Q: An exposed phenylalanine sits amid the strands of this site, on a calcium-binding protein from an unclassified Planktothrix, possibly one domain of it.

The target is: MIFGGLGNDTLSGDLGNDTVLGETGNDLLVGNVGDDLLSGGSGNDNLYGGDGKDLIHGGQGDDLVDGANGDDFITGDLGNDTLNGGVGSDSLIGGQGADIFMLNPGENADFILDFVGGEDLLKLTQNYSFNQLTILQGSGTQAGNTLIQVAANNELLATLIGVPANSITANSFTLN

The starting minibinder is: DDDDDEEEEEIRLKLFFLKEMYRVLERYYKKMKNSDDGLPFPIEQMQFFMERIERLIEELEEERQ

In silico complex, binder last:
């Protein structure tokens, strides 16, 4: 278990299943290889999961979180957070504040568990724009959920849990 | 000097952050578990991490003895 303490720290887990705690300050946390537990604490932190199944908690402040490879679980908690699941099937919780969820074509679909229209935003990467998407209301067991797909090939980018599809418009996406 | 106090404070802070992560997972786990439309994969992920955090808390509590 690795502690940053006070001040702006850079902390690395390296190999193995690590627990990395930034505590206070604007910290850089890197899990690297293994199934890691990362918490930024307070401050505006940068958190990178690396390889493996990581749990990444931003904490208080405006945090940048990248799960990288593997099936990750990411929470932003308090503040205006930017969350990237990366490669793999990831689960993302923005928490309170105006959060940005990154959607990456070609990097497997994510589950976004608490998207709030009018508060949170989606950010498309790879030079995609809203006009290249299909926004679908789920069916069957997913009837309460929204699926976001690339229109050209039906690649699933995200499932927004508990969100009506008709609430997702171009205004739900970041400006570029 | 207070080396034992520093070690006990470190354990207390570790427990604090582990419990914070656990509370966030538990809140969403209960919401999704109670939903007929809940997806199995996020629920299984939350269980996986909650169980691991419980073991870490137990290990830290044993160190305080």
């Amino acid at each position: 278990m690795i502690f940053g303490g006070l001040g702006n720290d850079t902390l690395s887990g390296d190999l193995g299943n690590d627990t990395v705690l930034g505590e206070t300050g604007n910290d850089l946390l890197v899990g690297n290889v293994g199934d890691d537990l990362l918490s930024g604490g307070s401050g505006n932190d940068n958190l990178y999961g690396g390889d493996g199944k990581d749990l990444i908690h931003g904490g208080q402040g405006d945090d940048l979180v990248d799960g990288a490879n593997g099936d990750d679980f990411i929470t932003g908690d308090l503040g205006n957070d930017t969350l990237n699941g990366g490669v793999g099937s990831d689960s993302l919780i923005g928490g309170q504040g105006a959060d940005i969820f990154m959607l990456n074509p070609g990097e497997n679909a994510d589950f976004i568990l608490d998207f709030v229209g009018g508060e949170d935003l989606l950010k498309l990467t790879q030079n995609y724009s809203f006009n290249q998407l299909t926004i679908l209301q789920g069916s069957g067991t997913q009837a309460g959920n929204t699926l976001i797909q690339v229109a050209a090939n039906n690649e699933l980018l995200a499932t927004l849990i508990g969100v009506p599809a008709n609430s997702i418009t171009a205004n739900s996406f970041t400006l570029n | 000097d207070d080396d034992d106090d520093e070690e006990e404070e470190e354990i207390r802070l570790k427990l604090f952050f582990l419990k914070e992560m656990y509370r966030v997972l538990e809140r969403y786990y209960k919401k999704m578990k109670n939903s007929d439309d809940g997806l199995p994969f996020p629920i299984e992920q939350m269980q996986f991490f909650m169980e691991r955090i419980e073991r870490l808390i137990e290990e830290l509590e044993e160190e305080r003895q």

How do they meet?

A: Two binder helices and their connecting loop lie across the strands, with binder Leu25, Gln45, Met46 and Phe49 around that phenylalanine, target Phe73. Every structure and outcome here is computed, not measured.

Q: How does a mutant with Glu10Tyr, Phe17Tyr and Leu56Trp fare?

A: It ranks far lower than the start. Binder Phe17 originally rests on target Leu21, Glu23 and Gly41, while the other two positions only graze the target. All three side chains grow, so crowding is possible, but the mutant cannot be placed reliably enough to tell.

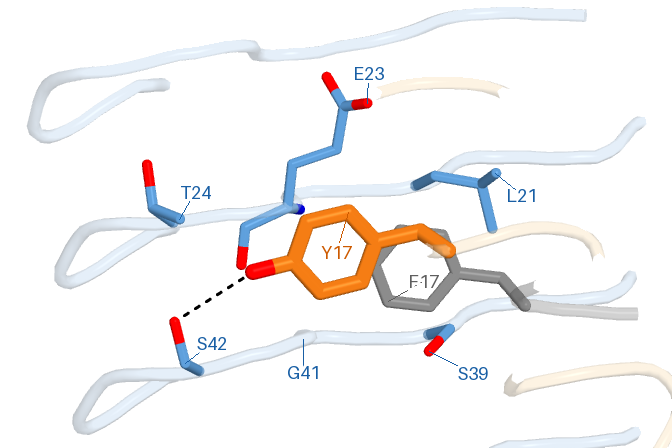
Phe17Tyr near target Leu21, Glu23 and Gly41, with the old side chain gray, the new one orange and target residues blue. These views use one predicted model apiece and draw its polar contacts as dashes; some don't hold up in repeat predictions, and the text doesn't count them.

Q: What about Leu56Glu alone, in the second helix?

A: Predicted binding is improved, and this becomes the working design. Leucine only brushes target Thr19 and Leu37, whereas glutamate hydrogen-bonds to Thr19, whose hydroxyl probably prefers a polar partner. Binder Phe48 also gains contact with target Lys53.

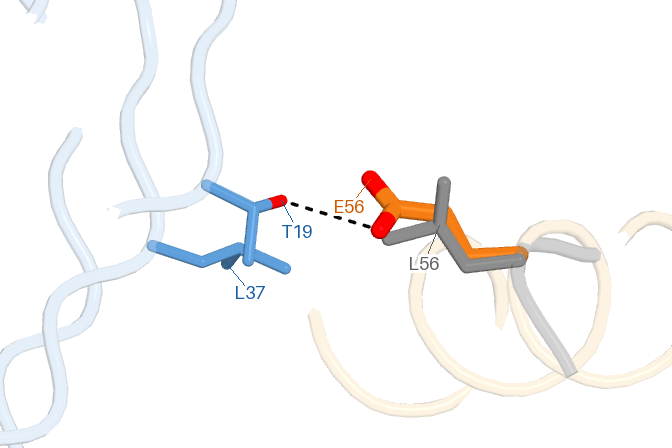
Leu56Glu beside target Thr19 and Leu37.

Q: And Met21Phe, in the first helix?

A: It is a far poorer predicted binder. The ring keeps methionine's contacts with target Leu55 and His57 and adds Ser39, so contacts alone don't explain the drop. Perhaps this spot needs a slimmer, flexible side chain.

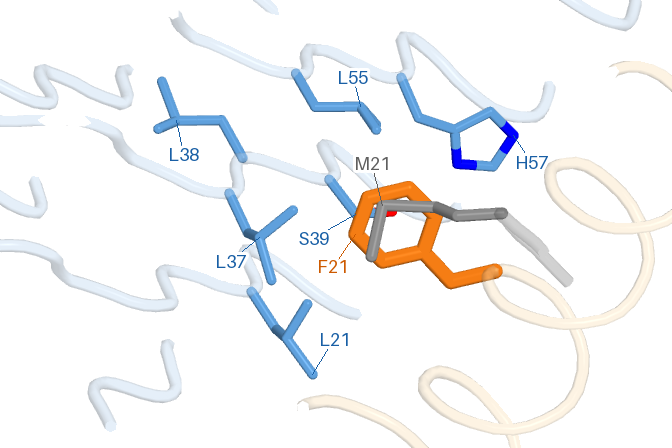
Met21Phe among target Ser39, Leu55 and His57.

Q: What happens with Leu13Ala, Tyr28Phe and Met32Gln?

A: The calculation strongly disfavors them. Binder Ala13 touches target Phe3, and Phe28 adds target Leu113 and Asp114 to Ile93. However, Gln32 gives up methionine's contact with target Leu113, and the binder's loop loses contacts with target Phe111, Gly144 and Asn145. Lost hydrophobic packing may be responsible.

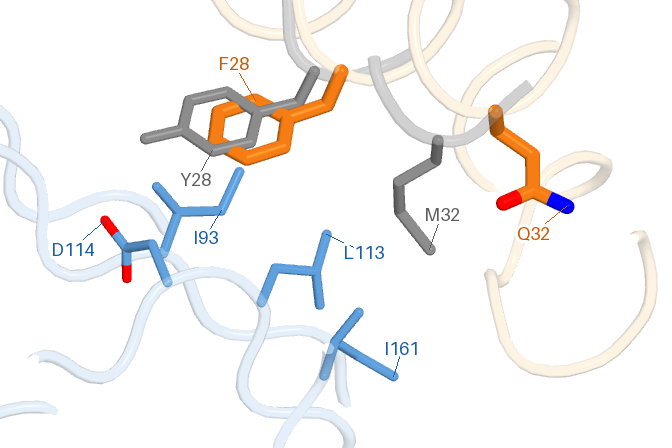
Tyr28Phe and Met32Gln near target Ile93, Leu113 and Asp114.

Q: How about Phe17His, Phe49Met and Glu56Thr?

A: That mutant is inferior by the score. Binder His17 gains a hydrogen bond to target Glu23, but Thr56 loses the one to target Thr19. Binder Met49 keeps target Leu55 and Phe73 while releasing Leu37, Lys53 and Asp54, suggesting that a broad ring covers this patch better.

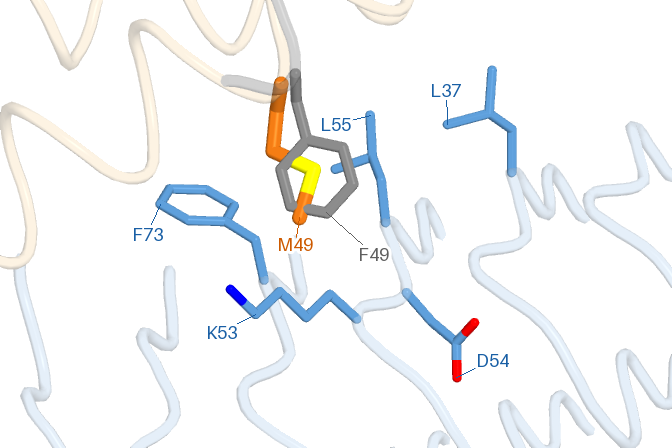
Phe49Met with target Leu37, Lys53, Asp54, Leu55 and Phe73.

Q: What does Tyr28Phe do by itself?

A: Predicted binding is essentially unchanged, so tyrosine stays. Either ring lies against target Ile93, and phenylalanine also touches Asp114. The hydroxyl seems dispensable here, which points to Leu13Ala, Met32Gln or the combination for the earlier drop.

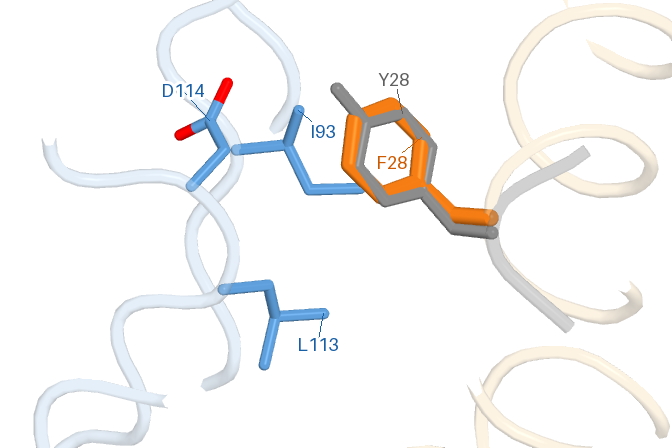
Tyr28Phe beside target Ile93, Leu113 and Asp114.

Q: And Lys14Met, Phe17Met and Leu39Val?

A: This mutant ranks higher, and all three swaps carry forward. Binder Met14 keeps target Met1 and Phe3 and adds Leu21, plausibly suiting that greasy patch better than charged lysine. Binder Met17 retains target Leu21, Glu23 and Ser39. In the loop, Val39 holds target Phe111 and Ile161 but drops Gln142. No swap can be credited individually.

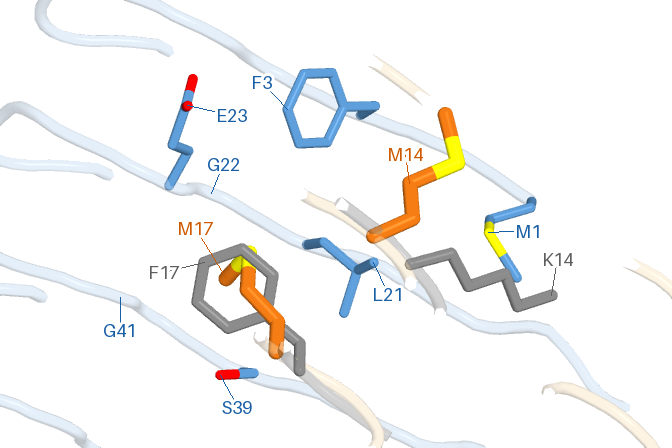
Lys14Met and Phe17Met near target Met1, Phe3, Leu21 and Glu23.

Q: What comes of Asp5Glu, Met32Tyr and Asp37Leu?

A: Predicted binding is greatly reduced. Binder Tyr32 adds a hydrogen bond to the backbone of target Leu113, binder Leu37 engages target Asn145 and Ile161, and position 5 stays off the interface. Elsewhere, binder Val24 leaves target Thr75, Tyr28 loses a hydrogen bond to target Asp114, and Phe41 leaves target Asp71. The local gains may come at the cost of the wider fit.

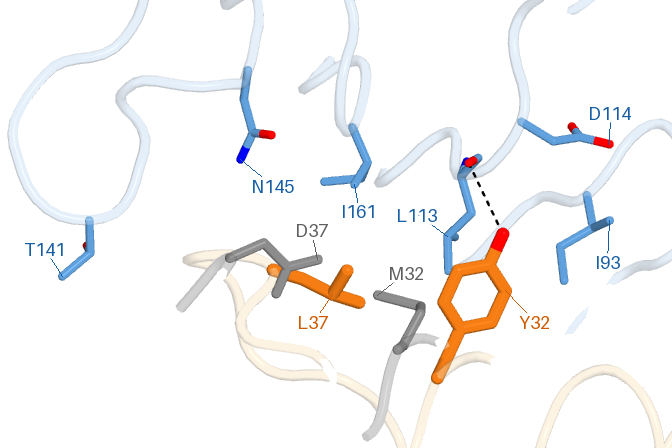
Asp37Leu and Met32Tyr near target Leu113, Asn145 and Ile161.

Q: How do Glu10Leu, Leu18Lys and Leu60Ile compare?

A: They make a poorer predicted binder. Position 10 touches target Phe3 either way, and binder Lys18 gains a hydrogen bond to target Thr19. But Ile60 loses target Met1, binder Met17 loses target Glu23 and Ser39, and binder Met21 also leaves that serine. The new bond apparently cannot repay the lost packing.

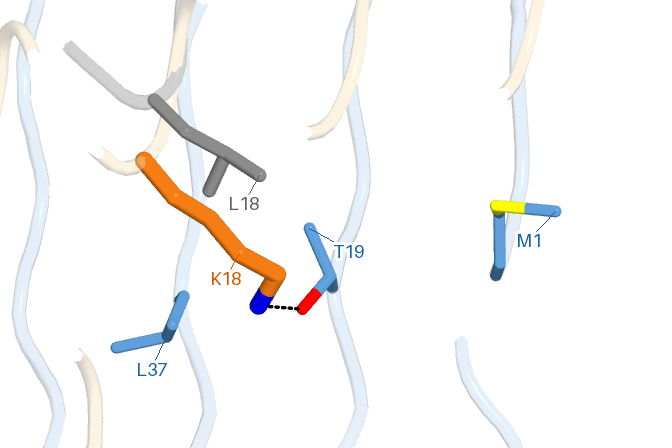
Leu18Lys with target Met1, Thr19 and Leu37.

Q: What about Leu25Ser, Met32Tyr and Ile53Met?

A: The mutant is far inferior by the score. Binder Ser25 trades leucine's packing against target Leu55 and Phe73 for a hydrogen bond to His57, probably a poor exchange at the hydrophobic center. Binder Tyr32 again bonds to target Leu113's backbone, while Met53 hardly reaches the target. The binder's Val24 contact and Tyr28 hydrogen bond disappear again.

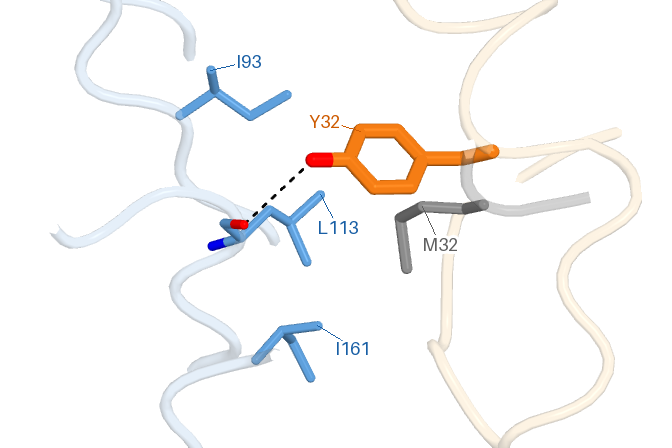
Met32Tyr beside target Ile93, Leu113 and Ile161.

Q: And Phe41Tyr, Ile53Met and Glu56Asn, all in the second helix?

A: Together they rank far lower. Binder Tyr41 hydrogen-bonds to target Asp71 and keeps Phe111 but loses Ser89. Binder Met53 settles against target Leu55, and Asn56 preserves the bond to target Thr19. These modest changes don't account for so large a fall.

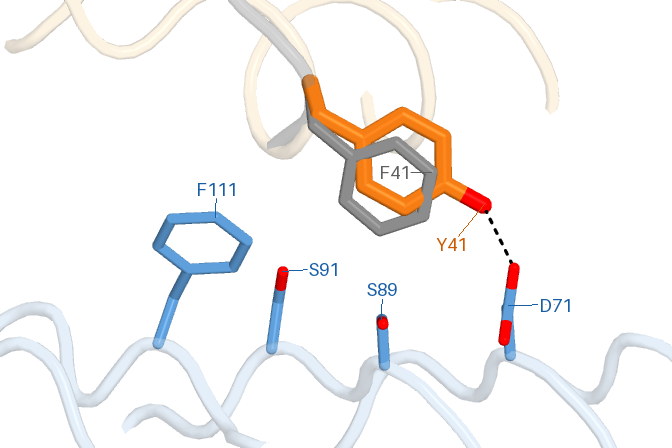
Phe41Tyr among target Asp71, Ser89, Ser91 and Phe111.

Q: What do Leu13Gln, Asp37Tyr and Ile53Leu give?

A: The result is superior by the score and becomes the working design. Where aspartate only skimmed the target, binder Tyr37 lies against target Ile161 and Gly162, and its backbone hydrogen-bonds to Asn145. Binder Gln13 reaches target Glu23 as well as Phe3, and Leu53 turns glancing contacts with target Leu37 and Leu55 into steady ones. Closer packing at any of these places could contribute.

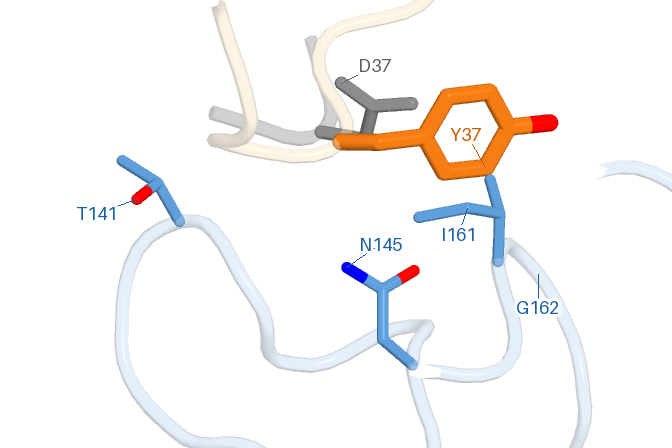
Asp37Tyr near target Asn145, Ile161 and Gly162.

Q: How do Met32Tyr, Tyr37Leu and Glu59Lys fare?

A: The calculation disfavors this mutant. Binder Tyr32 gains its bond to target Leu113's backbone but loses Ile161, which methionine now reaches, and binder Leu37 loses target Gly162. Position 59 has no lasting target contact either way, yet nearby binder Glu56 loses its hold on target Thr19 and Leu37.

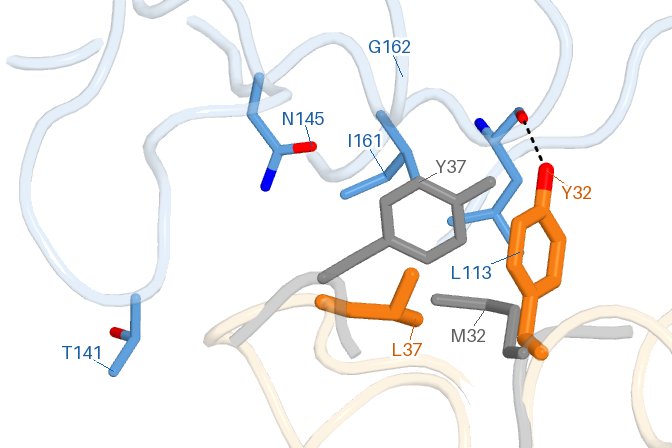
Tyr37Leu and Met32Tyr with target Leu113, Ile161 and Gly162.

Q: What if Met32Tyr and Tyr37Leu come with Arg23Asn instead?

A: Predicted binding is reduced here too. Binder position 23 stays clear of the target, positions 32 and 37 lose the same contacts as before, and Tyr28 stops packing against target Asp114. The shared pair of swaps is the likely cause, though neither is isolated.

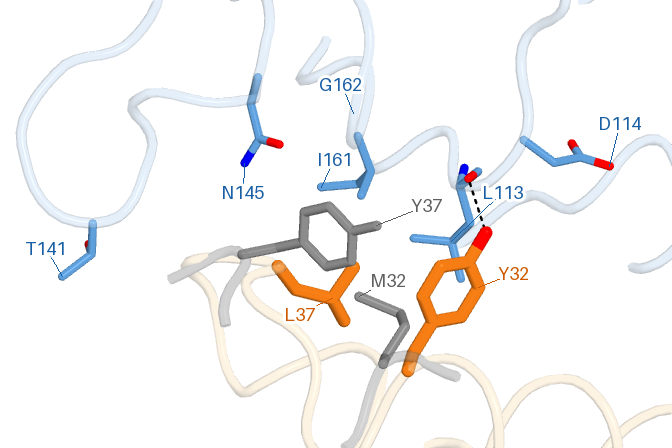
Tyr37Leu and Met32Tyr near target Leu113, Asp114, Ile161 and Gly162.

Q: And Tyr29His, in the first helix?

A: It ranks about level, and the working design stays. Neither side chain makes sustained contact with the target, which probably explains the indifference.

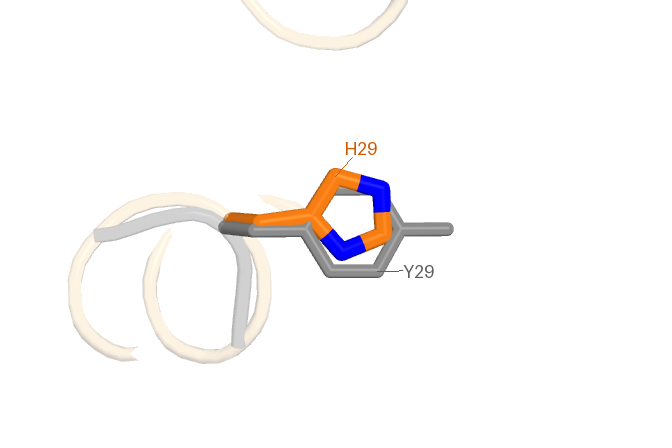
Tyr29His, with no target residue close enough to draw.

Q: What happens with Phe41His, Gln45Phe and Arg52Val?

A: They yield a much poorer predicted binder. Binder His41 bonds to the backbone of target Ser89 but leaves Asp71. Binder Phe45 packs broadly, yet cannot make glutamine's hydrogen bonds to target Ser91 and the Asp72 backbone. Binder Val52 keeps target Leu37 but forfeits arginine's bonds to the backbones of target Asn17, Asp18 and Asp35. Losing these polar anchors plausibly outweighs the added packing.

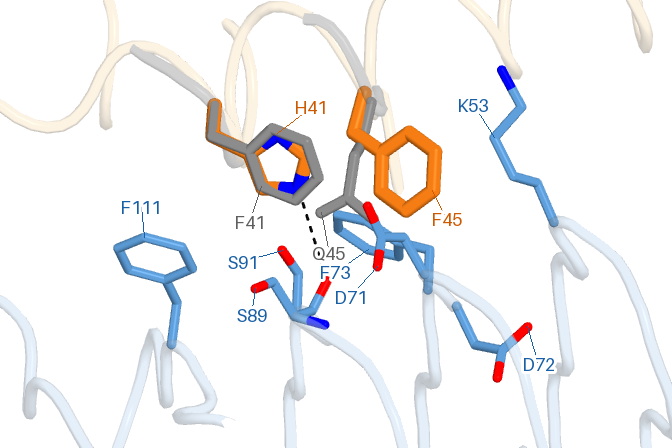
Gln45Phe and Phe41His among target Asp71, Asp72, Phe73, Ser89 and Ser91.

Q: Which design is best overall?

A: The one carrying Leu13Gln, Lys14Met, Phe17Met, Asp37Tyr, Leu39Val, Ile53Leu and Leu56Glu. It ranks far higher than the start, and its interface is confidently predicted.

Its sequence is: DDDDDEEEEEIRQMLFMLKEMYRVLERYYKKMKNSDYGVPFPIEQMQFFMERLEREIEELEEERQ

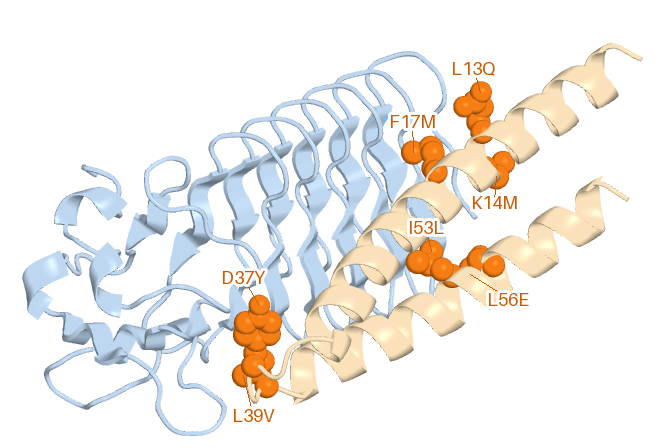
The final complex, with the target pale blue, the binder pale orange and side chains that differ from the start as orange spheres.

Q: What does this target want from a binder?

A: The predictions favor a hydrophobic center, with binder Met21, Leu25, Met46, Phe49 and Leu53 covering target Leu37, Leu55 and Phe73. At one end they favor methionines at binder positions 14 and 17 over target Leu21. At the other, binder Met32, Tyr37, Val39, Phe41 and Pro42 cover target Phe111, Leu113 and Ile161, while tyrosine or phenylalanine at binder position 28 covers target Ile93.

Along the second helix they favor hydrogen-bonding side chains at binder Gln45, Arg52 and Glu56. Only Glu56 is isolated as a gain, and most other preferences are inferred from contacts and grouped swaps.

The calculation disfavors phenylalanine at binder position 21, as well as combinations that replace Met32, shrink Leu25 or Phe49, or remove the polar anchors. It tends not to reward a new hydrogen bond that comes with lost packing.